# Redesigning a minibinder for ATP synthase subunit F

The target is ATP synthase subunit F from the Cyanobacteriota/Melainabacteria group.

Target sequence: MSKKIAFLGPKEIAEPLAASGIDIFPCDSVSHTCEKLEVLLGKREHGIIFITERLAAEMPEMIKEAEKKEINVVLLPDHRGSIGLFKELAEGLIT

Starting binder: MSILIIIIAVPIVVIVIMALKGEVDEEQANKSYNYLLKLLKEFKDIKAIEEIKKRLEKLKKKYPKYAEKIDEIIEDLDDLIEEIKND

Modelled complex:
């Protein structure tokens, strides 16, 4: 079964990615991001979900829920800079 | 290096590795990879691409299982640099 790729993050990052074939979900708030992520976890159509670090930092329990479902959550910095979280998670996926 | 370039480079690597592992659709992964390389080229920042290559060399040492695939990415980045220089 083929699995898709999703991105959740600020509009400023989402817009350049719009034609990439990645399912793009522009999200500017933690509650909106949690709603979208919950839907994506329920559908289980995605093998990779990219989320920007600052949003992901506010929803550690949802991130753990995604990992339980064996969905690869990868954190990216946003336009405001990295807080150092994405490198650790990305390297874990490569093992 | 611009933060936007990092935001593009990490998905490039992750998508390639996850496709190799069978975690994503190969056709979609190839489409996304090629689009992200095109986006990276549009920044015309050879210095940043060279830094991405350097970090990929470190990653290759850390994960030799993926070394061949990482080398393929590095080769595509070298081609990208030449395209920028000839533009």
């Amino acid at each position: 079964m083929s699995k898709k790729i999703a991105f959740l993050g600020p509009k400023e990052i989402a817009e350049p990615l719009a034609a990439s074939g990645i399912d793009i979900f522009p999200c500017d708030s933690v509650s909106h991001t949690c709603e979208k992520l919950e839907v994506l976890l329920g559908k289980r159509e995605h093998g990779i979900i990219f989320i920007t670090e600052r949003l992901a930092a506010e929803m550690p329990e949802m991130i753990k829920e995604a990992e339980k479902k064996e969905i690869n959550v990868v954190l990216l910095p946003d336009h405001r800079g990295s807080i150092g979280l994405f490198k650790e998670l990305a390297e874990g996926l490569i093992t | 290096m611009s933060i936007l370039i990092i935001i593009i480079a990490v998905p490039i690597v992750v998508i390639v590795i996850m496709a190799l592992k069978g975690e994503v659709d190969e056709e979609q992964a190839n489409k996304s990879y090629n689009y992200l390389l095109k986006l990276l080229k549009e920044f015309k920042d050879i210095k940043a691409i060279e830094e991405i290559k350097k970090r990929l060399e470190k990653l290759k040492k850390k994960y030799p299982k993926y070394a061949e695939k990482i080398d393929e990415i590095i080769e595509d980045l070298d081609d990208l640099i030449e395209e920028i220089k000839n533009d």

All structures and binding effects here are computed predictions, not measurements, and they may be mistaken.

## 1. Positions 11 and 32

Q: Binder P11 rests against target F50 and L76, and binder S32 hydrogen-bonds to the target's S20 backbone. What happens with P to E at position 11 and S to N at position 32?

A: The pair is expected to hurt, so the starting design remains the incumbent, the best so far. E11 keeps only target F50, and N32 trades the hydrogen bond for contact with target I22. A charge probably sits poorly among these nonpolar residues.

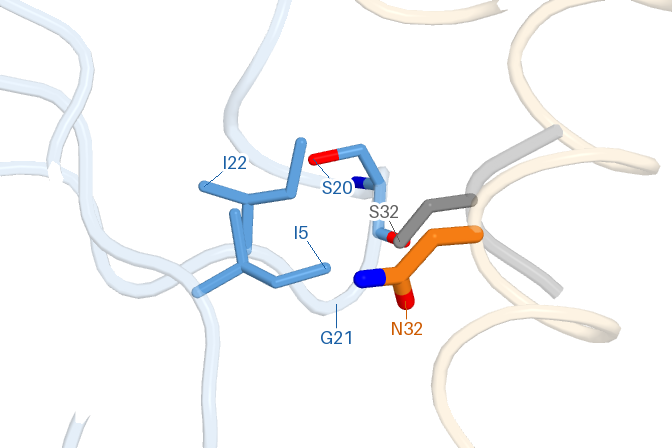
S to N at position 32 near target S20 and I22, with the old side chain gray, the new one orange and target residues blue. These views use one predicted model apiece and draw its polar contacts as dashes; the discussion ignores those that don't recur across predictions.

## 2. Positions 11 and 66

Q: Binder P11 meets target F50 and L76, while binder Y66 meets target I94. How about P to Y at position 11 and Y to F at position 66?

A: This variant is expected to hurt badly. The binder can no longer be placed reliably, so contacts offer no explanation, though tyrosine may be too bulky at position 11.

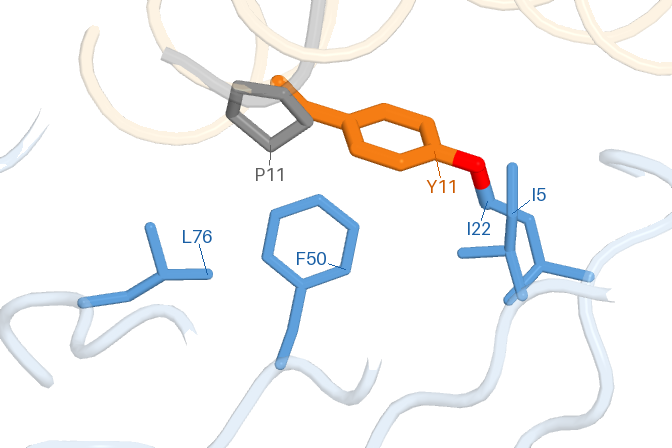
P to Y at position 11 near target F50 and L76.

## 3. Positions 18 and 35

Q: Binder M18 touches target I48, N72 and L93. Binder Y35 lies against target A19 and S20 and hydrogen-bonds to the P16 backbone. What comes of M to A at position 18 and Y to F at position 35?

A: They are expected to help, and both carry forward. A18 keeps target I48, F35 keeps target A19 and S20, and binder E23 gains a hydrogen bond to target N72. Alanine may make room for E23, and the tyrosine hydroxyl seems dispensable.

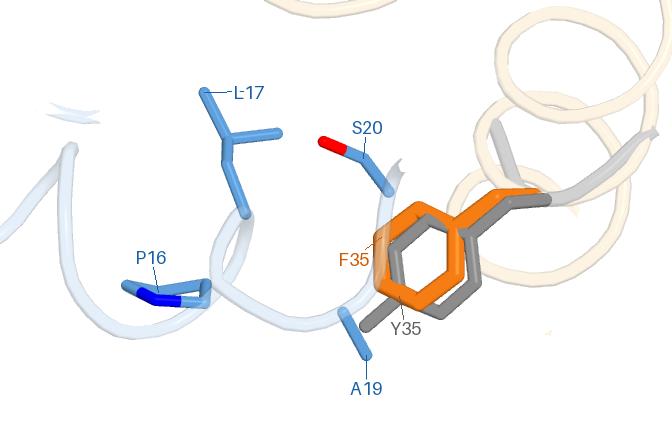
Y to F at position 35 near target P16, A19 and S20.

## 4. Positions 15 and 32

Q: Binder I15 contacts target I5 and F50, while binder S32 bonds to the target's S20 backbone and touches I22. What about I to V at position 15 and S to D at position 32?

A: Together they are expected to hurt severely. No dependable binding arrangement emerges. Valine may underfill its site, and charged aspartate cannot donate a hydrogen bond as serine can.

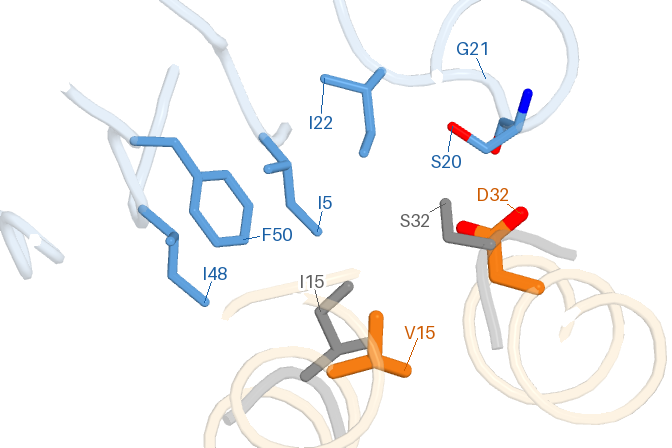
I to V at position 15 and S to D at position 32 near target I5, S20 and F50.

## 5. Positions 28 and 66

Q: Binder Q28 touches target I5 and G21, bonding to the latter's backbone, and binder Y66 grazes target I94. How do Q to H at position 28 and Y to G at position 66 fare?

A: They are expected to hurt a great deal. Neither new residue holds a lasting contact, and binder K31 leaves target G21. Histidine may lack glutamine's reach, while glycine may loosen its loop.

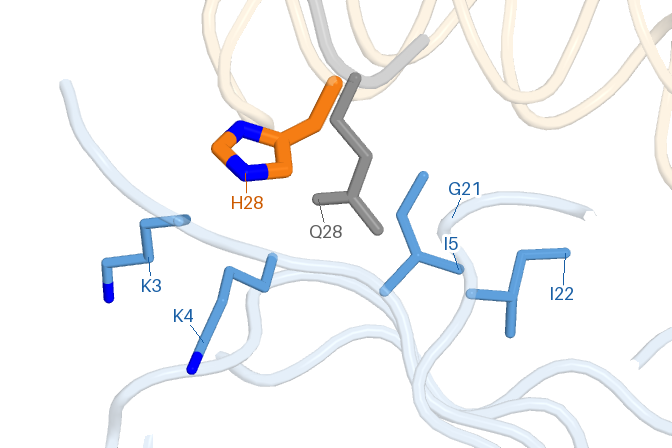
Q to H at position 28 near target I5 and G21.

## 6. Positions 2 and 11

Q: Binder S2 has no regular partner, and binder P11 still meets target F50 and L76. What follows from S to E at position 2 and P to L at position 11?

A: This variant is expected to help and becomes the incumbent. E2 stays off the interface, while L11 adds target L17 to F50 and L76. Leucine is the likelier contributor, since it suits both a helix and a hydrophobic patch.

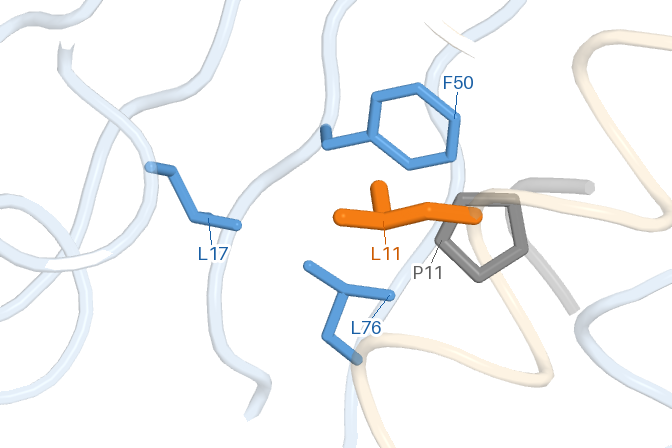
P to L at position 11 near target L17, F50 and L76.

## 7. Positions 10 and 55

Q: Binder V10 touches target L76, and binder R55 brushes target F86. What do V to M at position 10 and R to F at position 55 do?

A: They are expected to make little difference, and the incumbent stays. M10 adds target P77 and L85, and F55 settles against target F86. Losses may offset this: binder L11 leaves target L76, and binder L39 leaves target P16.

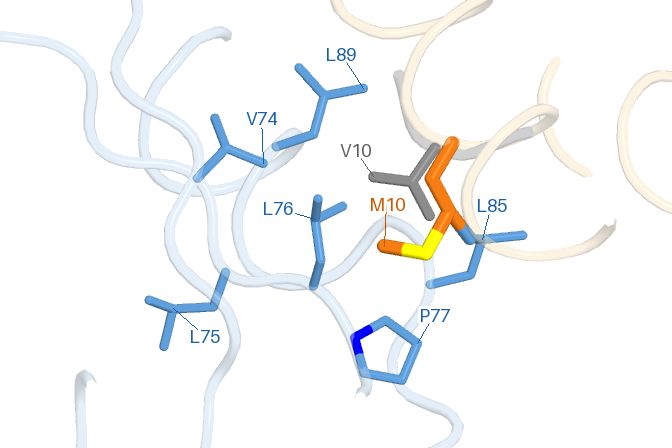
V to M at position 10 near target L76, P77 and L85.

## 8. Positions 10 and 56

Q: With binder V10 against target L76 and binder L56 skimming target F86, what about V to W at position 10 and L to V at position 56?

A: The effect is expected to be roughly neutral, so neither is kept. W10 reaches target L76 and F86, but V56 sits clear and contacts slip elsewhere. Position 10 seems to tolerate bulk without rewarding it.

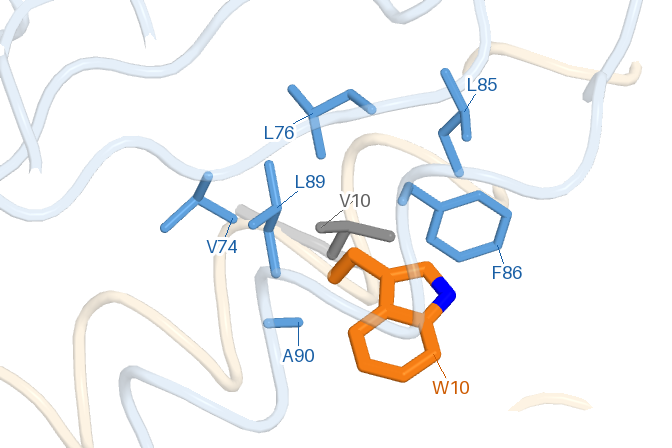
V to W at position 10 near target L76 and F86.

## 9. Positions 15 and 24

Q: Binder I15 meets target I5 and F50, and binder V24 meets target I5, G47 and I48. How do I to L at position 15 and V to I at position 24 turn out?

A: These mutations are expected to hurt. L15 loses target F50, and I24 loses target G47. Both remain hydrophobic, which suggests that shape matters here.

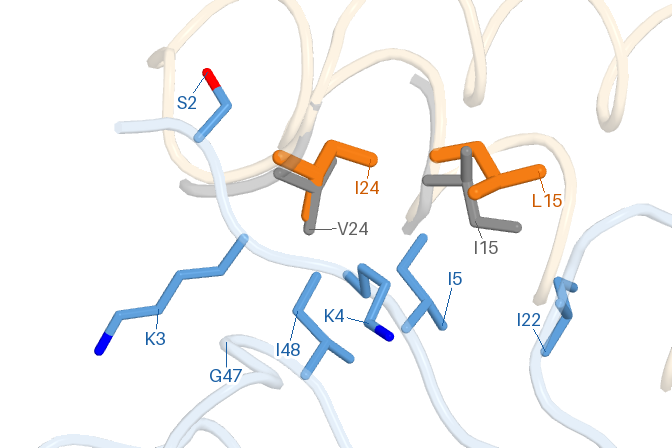
I to L at position 15 and V to I at position 24 near target I5, G47 and I48.

## 10. Positions 6 and 25

Q: Binder I6 touches target P77, while binder D25 touches target S2 and pairs backbones with K3. What happens with I to A at position 6 and D to E at position 25?

A: The combination is expected to hurt. A6 only skims target P77 and I83, whereas E25 keeps the old contacts. Reduced packing at position 6 is a plausible cause.

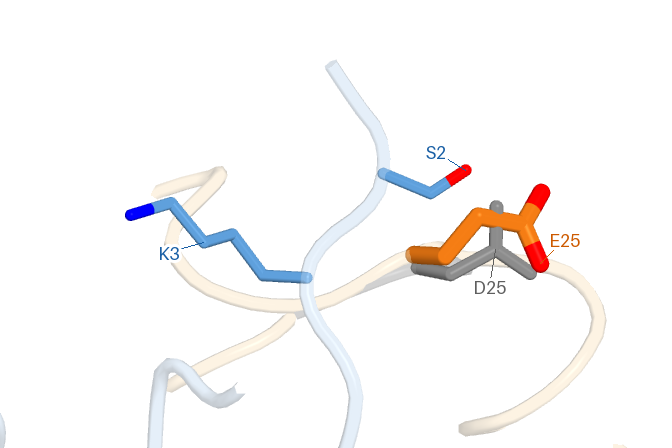
D to E at position 25 near target S2 and K3.

## 11. Positions 15 and 21

Q: Binder I15 sits against target I5 and F50, and binder K21 touches target L93 and bonds to its backbone. What about I to R at position 15 and K to L at position 21?

A: This is expected to hurt. The binder shifts, R15 finds no stable partner, and L21 merely brushes target N72. The hydrophobic patch probably cannot accommodate arginine's charge.

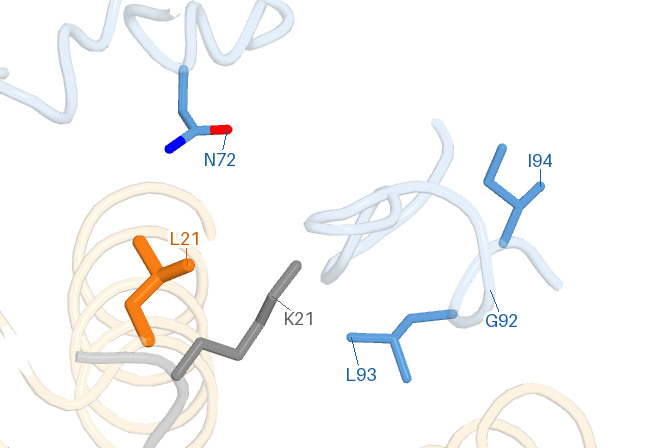
K to L at position 21 near target N72 and L93.

## 12. Positions 14 and 66

Q: Binder V14 nestles among target I48, F50, V74 and L93, and binder Y66 touches target I94. What results from V to I at position 14 and Y to F at position 66?

A: The variant is expected to hurt. I14 loses target I48, and F66 comes away from target I94. Either loss could be responsible.

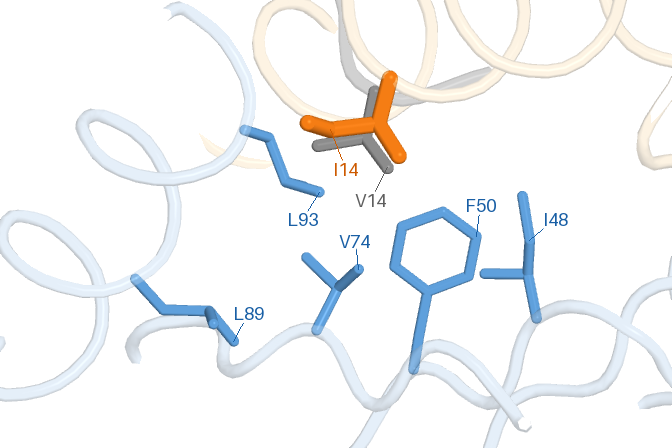
V to I at position 14 near target I48, F50 and V74.

## 13. Positions 14 and 75

Q: Binder V14 has those same neighbors, and binder E75 lies off the interface. What if V to I at position 14 comes with E to K at position 75?

A: Little change is expected, and the incumbent holds. I14 exchanges target I48 for I94. Isoleucine appears tolerable, hinting that the previous setback comes from position 66.

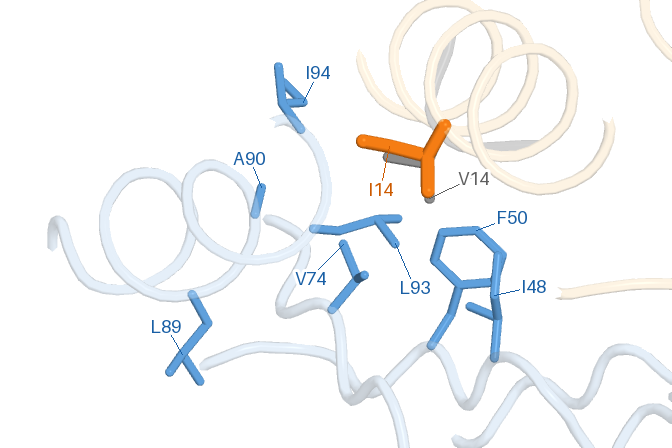
V to I at position 14 near target I48, L93 and I94.

## 14. Positions 11 and 23

Q: Binder L11 contacts target L17, F50 and L76, and binder E23 hydrogen-bonds to target N72. How about L to M at position 11 and E to L at position 23?

A: The pair is expected to help, and both join the incumbent. M11 keeps leucine's partners and adds target F7, while L23 gives up the bond for glancing contacts. Methionine's flexible reach may explain the gain, though neither mutation is tested alone.

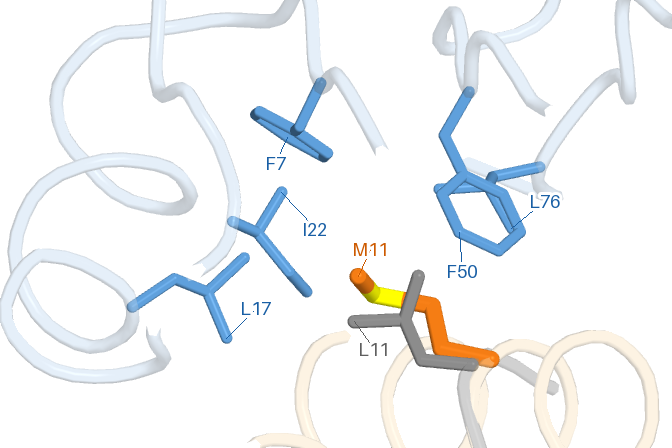
L to M at position 11 near target F7, L17, F50 and L76.

## 15. Positions 11 and 14

Q: Binder M11 meets target F7, L17, F50 and L76, and binder V14 meets target I48, F50, V74 and L93. What do M to Y at position 11 and V to Y at position 14 bring?

A: They are expected to hurt sharply. The binder's placement becomes uncertain. Large, rigid rings on neighboring helical turns probably overcrowd the interface.

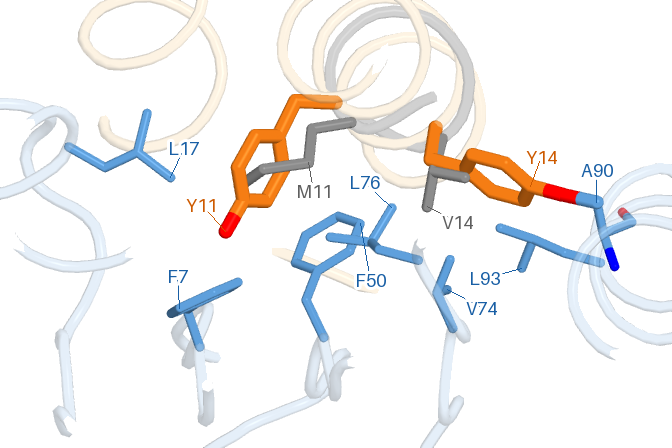
M to Y at position 11 and V to Y at position 14 near target F7, F50 and V74.

## 16. Positions 21 and 35

Q: Binder K21 bonds to the target's L93 backbone, and binder F35 covers target L17, A19 and S20. What follows K to A at position 21 and F to L at position 35?

A: This pairing is expected to hurt. A21 disengages, and L35 retains only target S20. The missing bond and the smaller packing surface may both contribute.

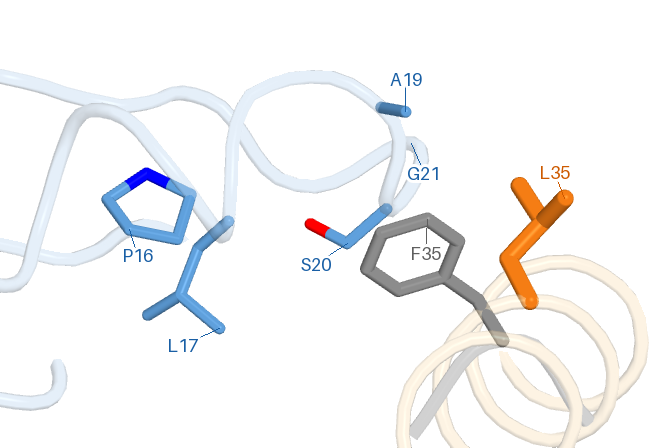
F to L at position 35 near target L17, A19 and S20.

## 17. Positions 18 and 25

Q: Binder A18 touches target I48, while binder D25 hydrogen-bonds to target S2 and pairs backbones with K3. How do A to E at position 18 and D to F at position 25 fare?

A: They are expected to hurt greatly. E18 keeps target I48 and bonds to N72, while F25 keeps target K3 but loses S2. A charge beside target I48 and the lost polar contact may outweigh the new bond.

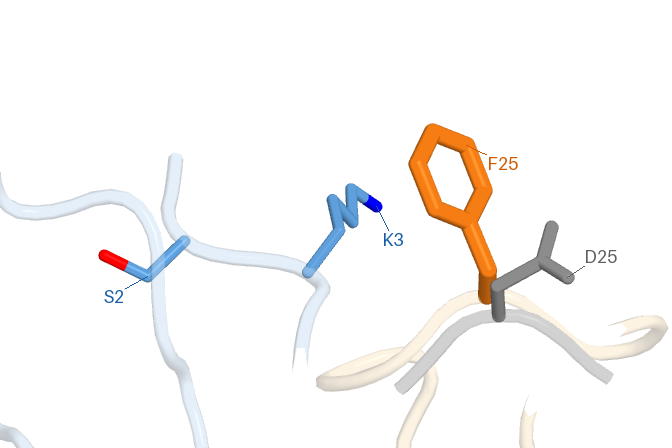
D to F at position 25 near target S2 and K3.

## 18. Positions 17 and 35

Q: Binder I17 leans on target L93 and I94, and binder F35 on target L17, A19 and S20. What about I to F at position 17 and F to I at position 35?

A: The exchange is expected to hurt. Binder F17 loses target I94, and binder I35 loses target L17. Each site seems to prefer its previous shape.

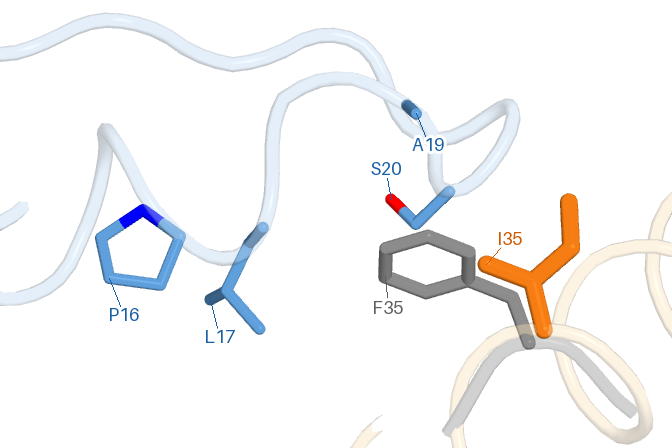
F to I at position 35 near target L17, A19 and S20.

## What this target wants from a binder

The best design is variant 14, which is predicted to bind far better than the start. It carries the new residues E2, M11, A18, L23 and F35.

Final binder: MEILIIIIAVMIVVIVIAALKGLVDEEQANKSYNFLLKLLKEFKDIKAIEEIKKRLEKLKKKYPKYAEKIDEIIEDLDDLIEEIKND

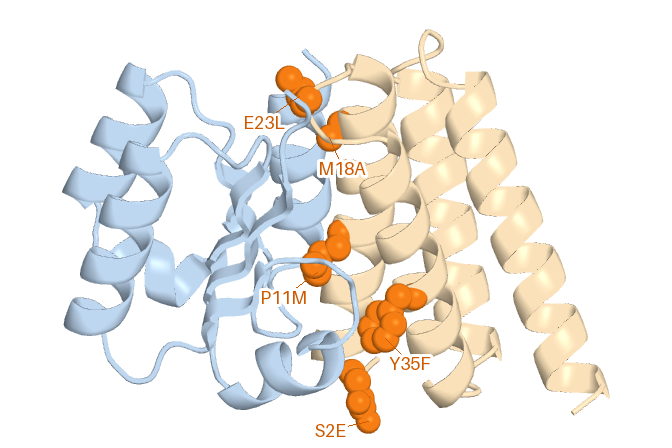
The final complex, with the target pale blue, the binder pale orange and side chains that differ from the start as orange spheres.

Because the mutations come in pairs, preferences at single positions are inferences. The predictions favor a hydrophobic face on the binder's first helix, centered on target F50. That means flexible methionine at position 11, with leucine next, compact valine or isoleucine at 14, isoleucine at 15 and 17, and small alanine at 18. On the second helix, they favor phenylalanine at 35, spread over target L17, A19 and S20.

Around this core, the predictions favor keeping the polar binder residues K21, D25, Q28, S32 and Y66, which hydrogen-bond mostly to the target's backbone. They disfavor charges at binder positions 11, 15 and 18, tyrosines in the core at 11 and 14, and giving up the ring at 35.